Mutations at the interface of a minibinder and a GNAT-family acetyltransferase

The target is an acetyltransferase of the GNAT family from Actinomycetes, and the sequence used here may be one domain of the full protein. Enzymes of this family transfer an acetyl group from acetyl-CoA to another molecule.

Target sequence: MLTLTRTDGYELCTDPDRIDVDRVHRWLSTEAYWARDRPYEVTARAIANSMVFGVYRPGDGIQVAFARVVTDRATVAWLSDVFVDPAERGRGLGGWLAATARDAVTELGVYRMLLATDDAHGVYAQVGFTSLAKPQNLMELMRPQPWVTPVTDKEPNRLRPLR

The site on the target combines several surfaces. One helix supplies Thr100, Asp103, Ala104, Glu107 and Leu108, with Gly109 in the loop just after it. Strands supply Leu2, Thr3, Leu4 and Met51, and loops add Met1, Thr14 and Arg73. It is therefore a largely hydrophobic surface with acidic residues on the helix and a basic one at Arg73.

The binder is a helical minibinder of 88 residues.

Starting binder sequence: SRSERIRELVEEFLEEYLKSPGGDPARAERARRLAEALAEALEAGDKSRAADALVRLQIILYVLAILIGKPERYQRYLREIQELVNEQ

Co-folded model of the target and the binder:
Amino acid sequence: MLTLTRTDGYELCTDPDRIDVDRVHRWLSTEAYWARDRPYEVTARAIANSMVFGVYRPGDGIQVAFARVVTDRATVAWLSDVFVDPAERGRGLGGWLAATARDAVTELGVYRMLLATDDAHGVYAQVGFTSLAKPQNLMELMRPQPWVTPVTDKEPNRLRPLR
Amino acid sequence: SRSERIRELVEEFLEEYLKSPGGDPARAERARRLAEALAEALEAGDKSRAADALVRLQIILYVLAILIGKPERYQRYLREIQELVNEQ
């Protein structure tokens, strides 16, 4: 268990038992574009099988940020599900999570750490992440999410909402 | 002194770490150098250097505990070091 305290009293902790799983699930399933509608059980299983990082507010100790790292702790790591409560943004908490995860992964001896982001490249660049030098070297196998009803050729599932 | 106590706690941790199947002398030496950097910063009254050295030391000790597969057993060392740095 790692516990770090910032000079303004925010605390970063890696104790899985301290993670507010209900709060993280609500954040990810409703406010994170990459995890929309993710079931609680999927979030709980992901937390149980990842290195997890929580940030806690001074005074009341409420969890205000989260990150997880998927890793074998030896060869590769994937920084995932980084989320900061919107009311707490602008305080560098996301960058702090990413930097701490980077340093722990680096000390593990893992030489490659990956992430995917649509809109936070500047935050991760400040922590040392770069665009892939050879993006053609990464491939993916995409499956429909198991909890989403499959779309059939006969039933178009999207209509533009009324403006 | 808190500096001497910090050195003692880290050596106790590292002695246990090195006896474990996952113990690695190179990682232990890096942790020892960080403990010395912290102790020296505290002795100099350099709060900025002490804060930086503490963060780095806490991360490496956390990782060492992970690598030996017994992180709960070593949590007290991390807490005691933090408390000693925060004494005043």

In the starting model, the binder's third helix does most of the work. Val55 and Gln58 sit against the target's Leu4, and Gln58 also hydrogen-bonds to the backbone of Thr3. Ile59 lies against Leu2, Asp103 and Ala104, Ile60 against Glu107, and Tyr62 against Met1, Leu2, Thr14 and Met51. Val63 meets Ala104, Glu107 and Leu108, Ile66 meets Arg73, and Leu67 meets Leu108. On helix 2, Arg27 hydrogen-bonds to the backbone of Leu108 and Arg30 forms a salt bridge with Glu107. On helix 4, Gln75 rests on Met1.

All structures and effects described here are computed with a structure prediction model, not measured. Each trial mutates the running best, which at first is the starting binder, and a variant replaces it only if its predicted binding is better.

Trial 1 introduces Arg30→Ile and Leu67→Tyr; binding to the target drops sharply, per the model. The running best is unchanged. Before the mutations, Arg30 on helix 2 pairs with the target's Glu107, and Leu67 on helix 3 covers Leu108. The variant has no reliable predicted placement, so its new contacts cannot be read. A likely factor is charge: isoleucine cannot form a salt bridge with Glu107.

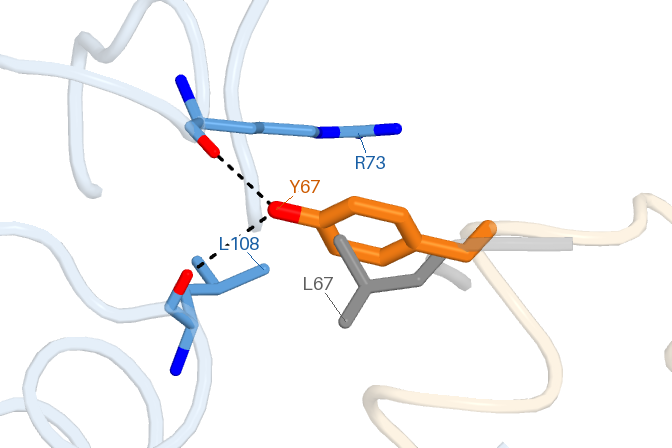
Leu67→Tyr in close-up, with the old side chain in gray, the new one in orange and the target's Arg73 and Leu108 in blue. Here and below, any dashes link polar atoms that lie close in one sampled model; the description keeps to bonds found in a majority of the models.

For the trial 2 variant, with Ile60→Ala, Tyr62→Phe, Val63→Leu and Leu78→Met, we'd expect binding to be far weaker than the running best's, so it is set aside. The first three positions are on helix 3, where Ile60 touches Glu107, Tyr62 covers Met1, Leu2, Thr14 and Met51, and Val63 sits against Ala104, Glu107 and Leu108. Leu78, on helix 4, only grazes Met1. The model does not settle on a pose for the variant. Alanine's smaller hydrophobic surface at position 60 may contribute, but four mutations together cannot be told apart.

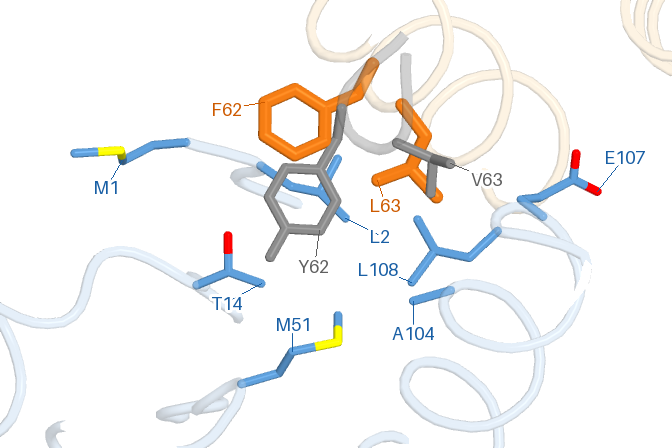
Tyr62→Phe and Val63→Leu, shown with the target's Met1, Leu2, Thr14, Met51, Ala104, Glu107 and Leu108.

Once Ala39→Ile, Ile60→Ala, Tyr62→Phe and Val63→Gly are introduced in trial 3, the binder becomes a weaker one by prediction, and the running best stays in place. Position 39, on helix 2, has no steady target contact before or after. Ala60 now only brushes Glu107, and Gly63 loses Ala104 and keeps light touches on Glu107 and Leu108. Phe62 still covers Met1, Leu2 and Thr14 but not Met51, while Ile66 shifts from Arg73 to Leu108. The probable cause is lost hydrophobic bulk at positions 60 and 63.

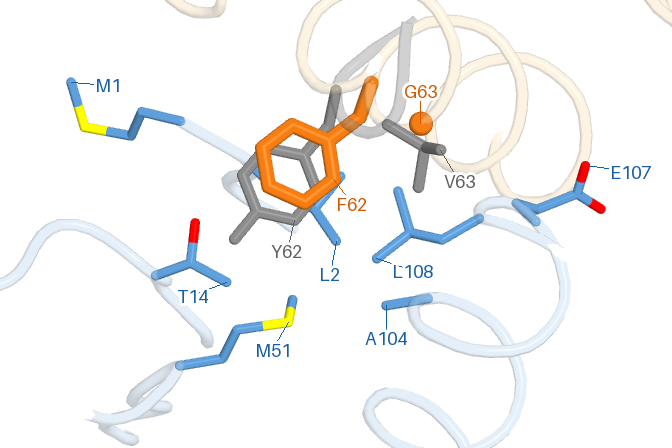
Tyr62→Phe and Val63→Gly, shown with the target's Met1, Leu2, Thr14, Met51, Ala104, Glu107 and Leu108.

Against the running best, the trial 4 variant with Ile59→Asn and Tyr62→Gln loses heavily on predicted affinity and is not kept. Both residues are on helix 3: Ile59 lies against the target's Leu2, Asp103 and Ala104, and Tyr62 against Met1, Leu2, Thr14 and Met51. The variant's pose is too uncertain to interpret. Both new side chains are polar amides, which probably suit the hydrophobic part of this surface less well than isoleucine and tyrosine do.

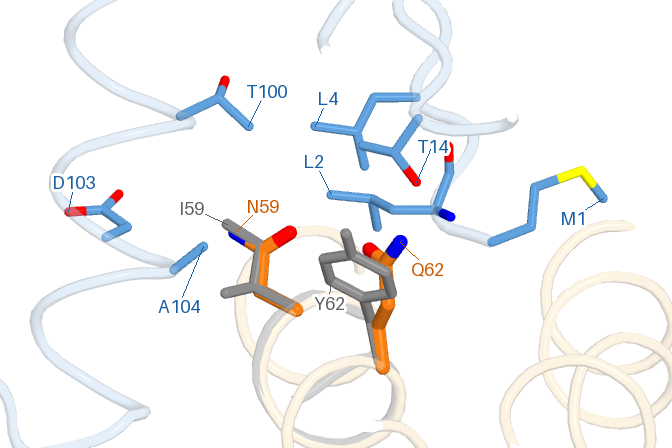
Ile59→Asn and Tyr62→Gln, with the variant laid onto the earlier design's pose, near the target's Met1, Leu2, Leu4, Thr14, Thr100, Asp103 and Ala104.

Our model suggests that the trial 5 set, Ile60→Leu, Ala65→Ser, Tyr74→Ala and Gln75→Glu, enhances recognition of the target. This variant becomes the running best. Leu60 on helix 3 stays against Glu107, and Glu75 on helix 4 stays against Met1. Positions 65 and 74 have no steady target contact either way. Elsewhere, Pro71, in the loop before helix 4, gains a backbone-to-backbone hydrogen bond with Met1, and Leu78 reaches Leu2. In exchange, Gln58 loses its bond to the backbone of Thr3, Ile59 loses Leu2 and Tyr62 loses Met51. This mixed trade does not show which mutation helps.

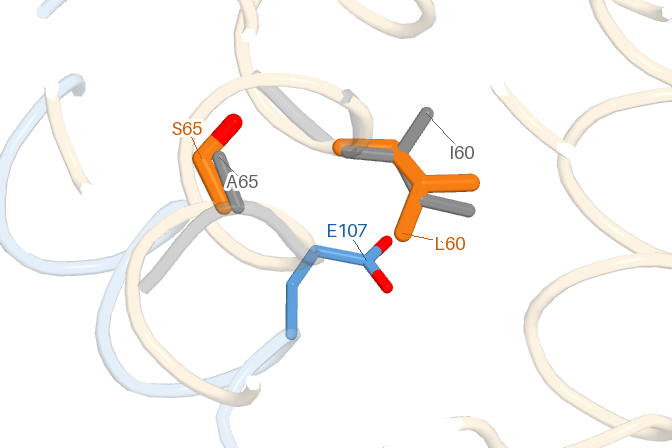
Ile60→Leu and Ala65→Ser, shown with the target's Glu107.

Trial 6 introduces Arg27→Lys and Arg30→Gln; binding to the target drops, per the model, and the running best stands. Both positions are on helix 2. Arg27 hydrogen-bonds to the backbone of Glu107 and Leu108; Lys27 keeps only the Glu107 backbone bond, though it adds a salt bridge to that residue's side chain. At position 30, the salt bridge with Glu107 gives way to a hydrogen bond. Neutral glutamine cannot replace arginine's charge there, which may account for some of the loss.

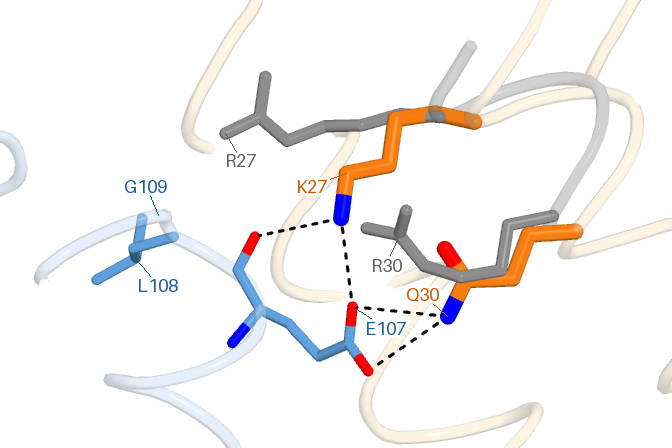
Arg27→Lys and Arg30→Gln, shown with the target's Glu107, Leu108 and Gly109.

For the trial 7 variant, with Ile59→Leu and Pro71→Glu, we'd expect binding to be weaker than the running best's, and it goes no further. Leu59 still sits against Asp103 and Ala104. In the loop, Glu71 swaps the backbone bond with Met1 for a salt bridge with Arg73. Other contacts move too: Arg27 loses the backbone of Leu108, Gln58 leaves Leu4 and Leu78 leaves Leu2, while Ile66 gains Leu108. The new charge pair, sensible in itself, apparently does not make up for those losses.

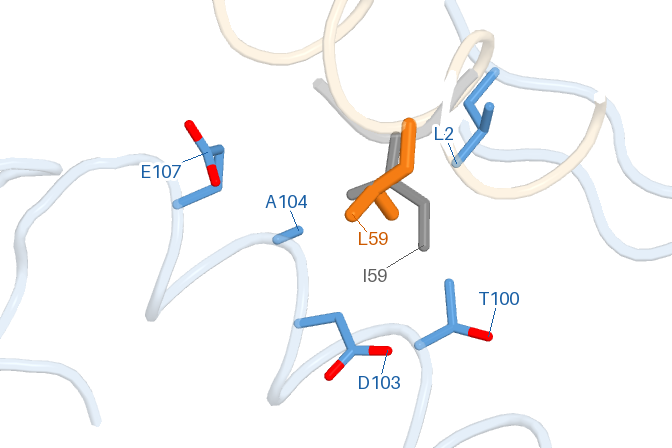
Ile59→Leu, shown with the target's Leu2, Thr100, Asp103, Ala104 and Glu107.

Once Gln58→Tyr and Glu75→Arg are introduced in trial 8, the binder becomes a much weaker one by prediction, so the running best is retained. Gln58 on helix 3 rests on the target's Leu4, and Glu75 on helix 4 rests on Met1. No dependable pose emerges for the pair of mutations, so the replacements' contacts are unknown. Tyrosine is considerably bulkier than glutamine and may not fit beside Leu4, but the charge reversal at position 75 could matter as much.

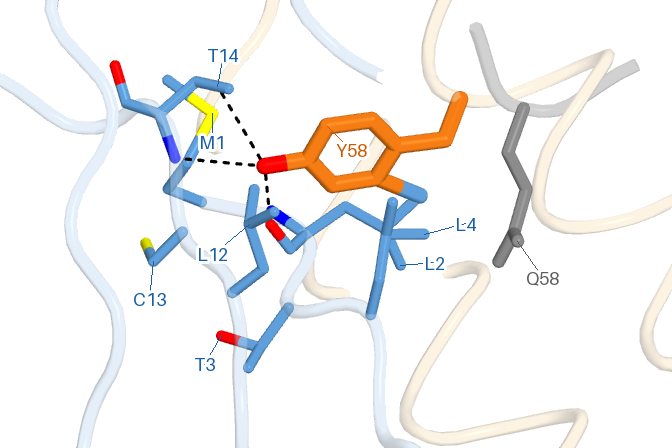
Gln58→Tyr, shown with the target's Met1, Leu2, Thr3, Leu4, Leu12, Cys13 and Thr14.

Against the running best, the trial 9 variant with Leu67→Gln and Glu72→Asp loses on predicted affinity and is dropped. Leu67, on helix 3, sits firmly against the target's Leu108, whereas Gln67 makes only slight contact with Leu108 and Glu107. Position 72, on helix 4, grazes Met1 before and after. The more visible change is at position 67, where polar glutamine is probably a poorer partner for hydrophobic Leu108.

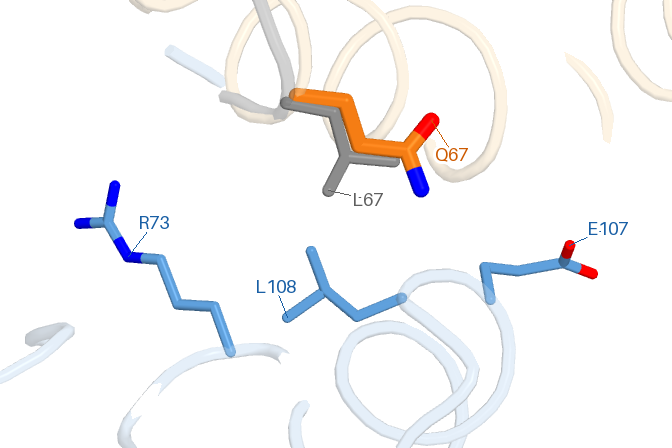
Leu67→Gln, shown with the target's Arg73, Glu107 and Leu108.

Our model suggests that Pro71→Met and Leu78→Asn, the trial 10 pair, leave recognition of the target about the same. The running best is not replaced. Met71 keeps the backbone-to-backbone hydrogen bond with Met1. On helix 4, Asn78 touches Leu2 only lightly where Leu78 rested on it, but Ile59 regains contact with Leu2. That compensation may be why the predicted binding hardly moves.

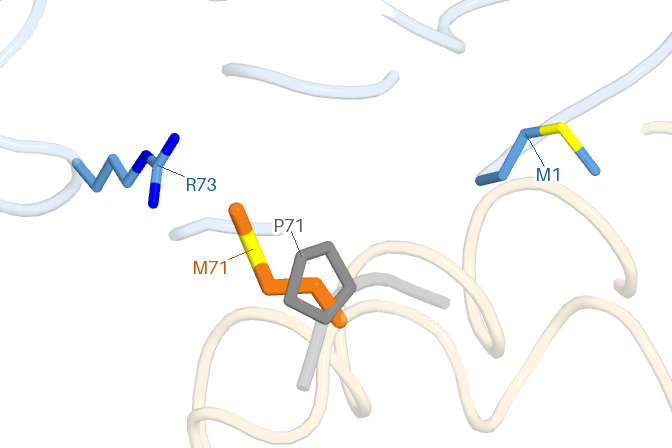
Pro71→Met, shown with the target's Met1 and Arg73.

Trial 11 introduces Ile59→Val and Ile66→Met; binding to the target drops, per the model, and the running best remains. Both positions are on helix 3. Val59 still lies against Asp103 and Ala104, and Met66 keeps Arg73 while adding Met51. On contacts alone, this variant should not suffer, so they do not explain the result. Valine's smaller side chain may fill the space at position 59 less well.

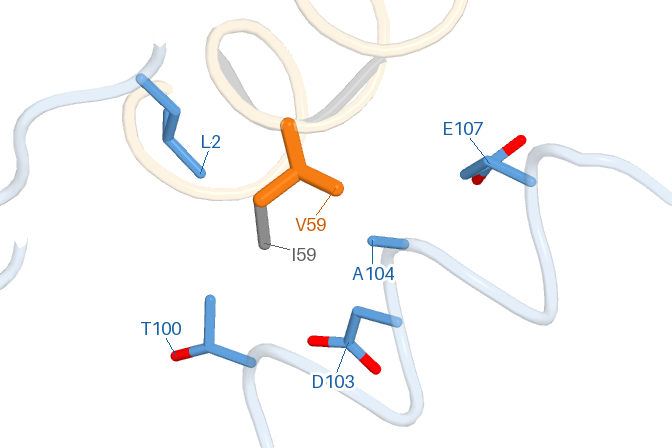
Ile59→Val, shown with the target's Leu2, Thr100, Asp103, Ala104 and Glu107.

For the trial 12 variant, with Ser1→Gly and Glu72→Asn, we'd expect binding to be about on par with the running best's, and no change is carried forward. Position 1, in the loose start of the chain, has no steady target contact with either residue. Position 72 on helix 4 only skims Met1, as glutamate or as asparagine. With so little contact at stake, a small effect is unsurprising.

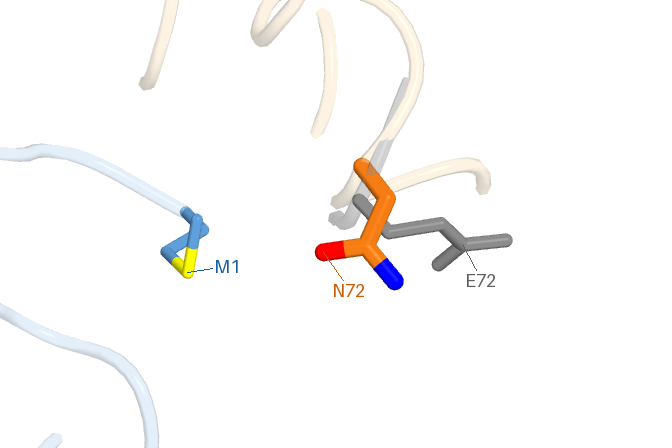
Glu72→Asn, shown with the target's Met1.

Once Leu34→Tyr and Leu78→Asn are introduced in trial 13, the binder becomes a tighter one by prediction, and this variant is the new running best. Leu34 on helix 2 has no steady target contact, while Tyr34 hydrogen-bonds to Glu107. Asn78 lightly touches Met1 and Leu2 in place of Leu78's firmer contact with Leu2, and Ile59 reaches Leu2 again. Leu78→Asn also appears in trial 10, without a gain, so Tyr34 is the likelier source of the improvement: its hydroxyl gives acidic Glu107 a polar partner. No trial tests it alone.

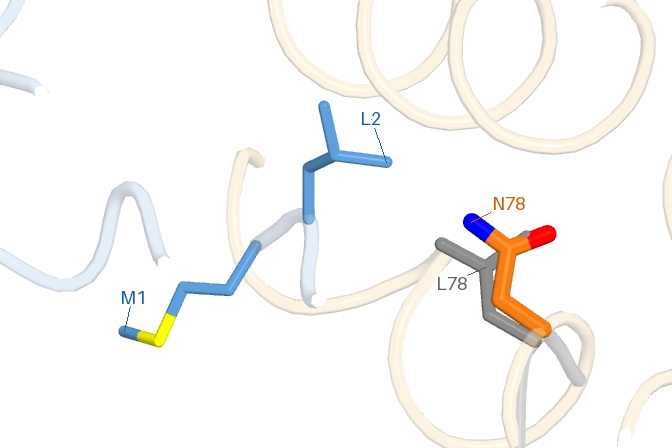
Leu78→Asn, shown with the target's Met1 and Leu2.

Against the running best, the trial 14 variant with Val63→Leu and Glu72→Ala loses heavily on predicted affinity, and neither mutation is kept. Val63, on helix 3, sits against the target's Ala104, Glu107 and Leu108, while Glu72 on helix 4 merely skims Met1. The prediction offers no trustworthy pose for the variant. Leucine is larger than valine and may crowd this spot, though the pairing leaves that unproven.

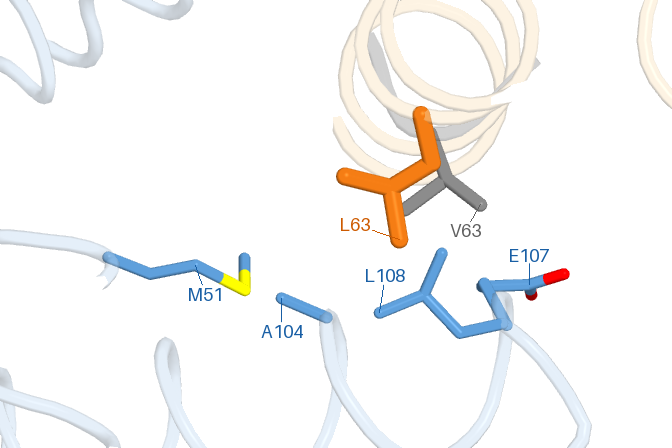
Val63→Leu, shown with the target's Met51, Ala104, Glu107 and Leu108.

Our model suggests that Tyr62→Lys and Glu72→Gln, made together in trial 15, severely hinder recognition of the target. The running best holds its place. Tyr62 on helix 3 covers Met1, Leu2, Thr14 and Met51, a much larger contact than Glu72's light touch on Met1. How the variant would sit is unclear from the prediction. Lysine replaces an aromatic ring with a charged chain, probably a poor match for these mostly hydrophobic neighbors.

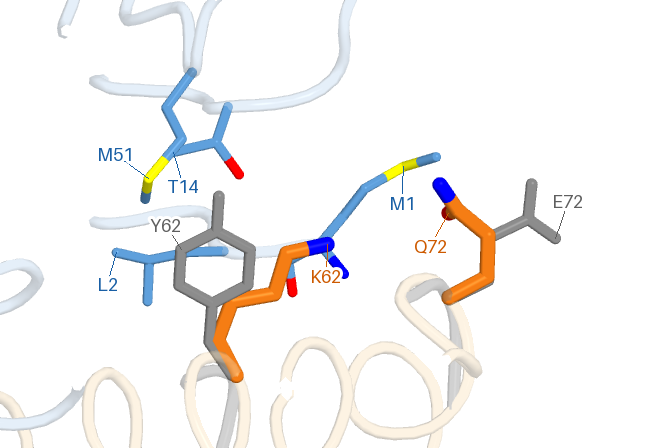
Tyr62→Lys and Glu72→Gln, with the variant laid onto the earlier design's pose, near the target's Met1, Leu2, Thr14 and Met51.

Trial 16 introduces Ile66→Leu and Glu72→Asn; binding to the target rises, per the model, and the variant becomes the running best. Ile66 on helix 3 rests on Arg73, while Leu66 touches Arg73 and Met51 only lightly. Asn72 skims Met1 just as Glu72 does. The contacts do not explain the gain. Because Glu72→Asn has little effect alongside Ser1→Gly in trial 12, Leu66 is the likelier contributor, but it is not isolated.

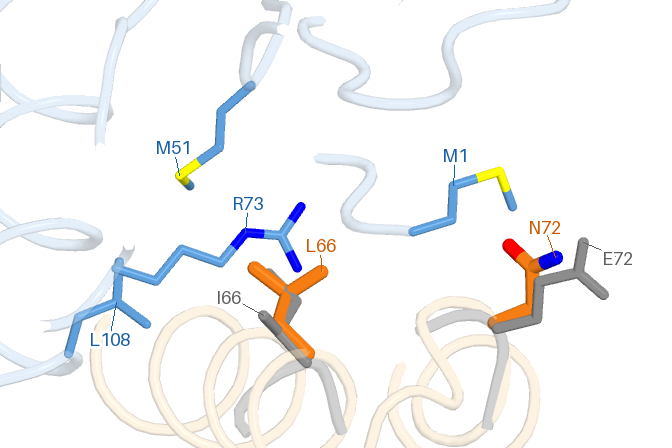
Ile66→Leu and Glu72→Asn, shown with the target's Met1, Met51, Arg73 and Leu108.

For the trial 17 variant, with Arg27→Lys, Gln58→Met, Leu66→Asp and Asn72→Trp, we'd expect binding to be about on par with the running best's, so it does not take over. Lys27 loses the hydrogen bond to the backbone of Leu108 and only brushes Glu107 and Leu108. Met58 rests on Leu2 as well as Leu4, Asp66 forms a salt bridge with Arg73, and Tyr62 regains Met51. Trp72 still just skims Met1. The gains and the loss may roughly cancel.

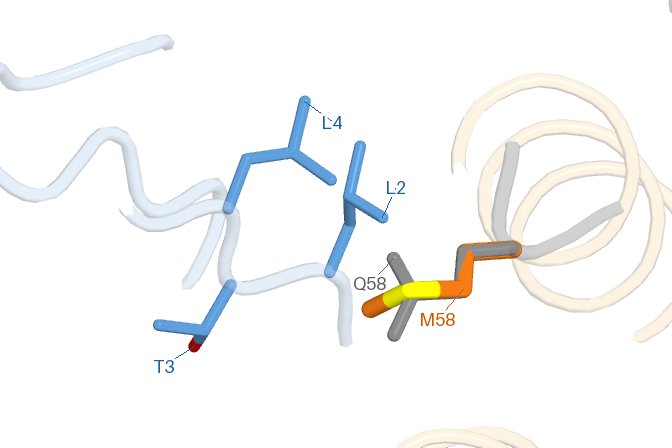
Gln58→Met, shown with the target's Leu2, Thr3 and Leu4.

The overall best is the trial 16 variant, which is predicted to bind far better than the starting binder. It carries Leu34→Tyr, Ile60→Leu, Ala65→Ser, Ile66→Leu, Glu72→Asn, Tyr74→Ala, Gln75→Glu and Leu78→Asn.

Final binder sequence: SRSERIRELVEEFLEEYLKSPGGDPARAERARRYAEALAEALEAGDKSRAADALVRLQILLYVLSLLIGKPNRAERYNREIQELVNEQ

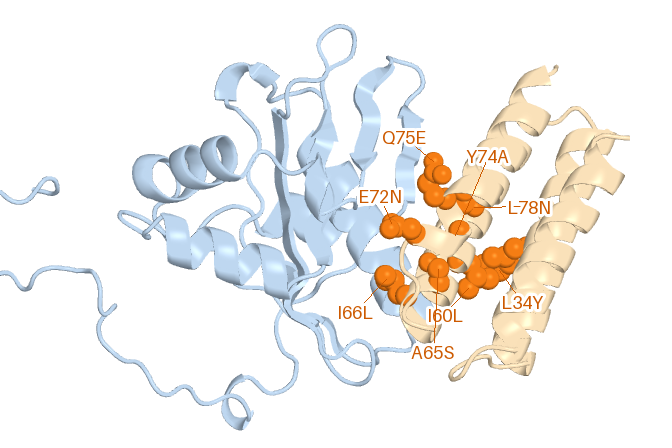
The whole complex, with the target in pale blue, the binder in pale orange and the side chains that differ from the start as orange spheres.

What this target wants, according to the predictions, is a hydrophobic third helix flanked by polar and charged contacts to Glu107. On that helix, they favor isoleucine at position 59, against Leu2, Asp103 and Ala104; asparagine, leucine and valine all appear in weaker variants. Position 60 favors leucine over alanine. Position 62 favors tyrosine, with phenylalanine, glutamine and lysine all in losing sets. Position 63 favors valine, since both smaller glycine and larger leucine accompany losses. Position 67 favors leucine against Leu108, over tyrosine or glutamine. None of these changes is tested alone, so each preference is a tendency.

On helix 2, the predictions favor arginine at position 30, paired with Glu107, and probably tyrosine at position 34. Arginine at 27 looks useful but not essential, because lysine appears in both a weaker variant and an even one.

Other positions are more forgiving. Position 58 accepts glutamine or methionine, while tyrosine is suspect. Position 66 favors leucine, and aspartate appears in an even variant. In the loop, position 71 seems to benefit from keeping its backbone bond to Met1, which methionine preserves and glutamate does not. Position 72 matters little as asparagine, and position 78 accepts asparagine. Glutamate at position 75 belongs to an improved set, while arginine there belongs to a much weaker one.

The main things to avoid are polar or charged replacements in the hydrophobic core of helix 3, changes of size at position 63, and loss of the positive charge facing Glu107. A new contact is not enough on its own: the salt bridge from Glu71 to Arg73 comes with weaker predicted binding, and the gain in trial 16 comes with lighter contact.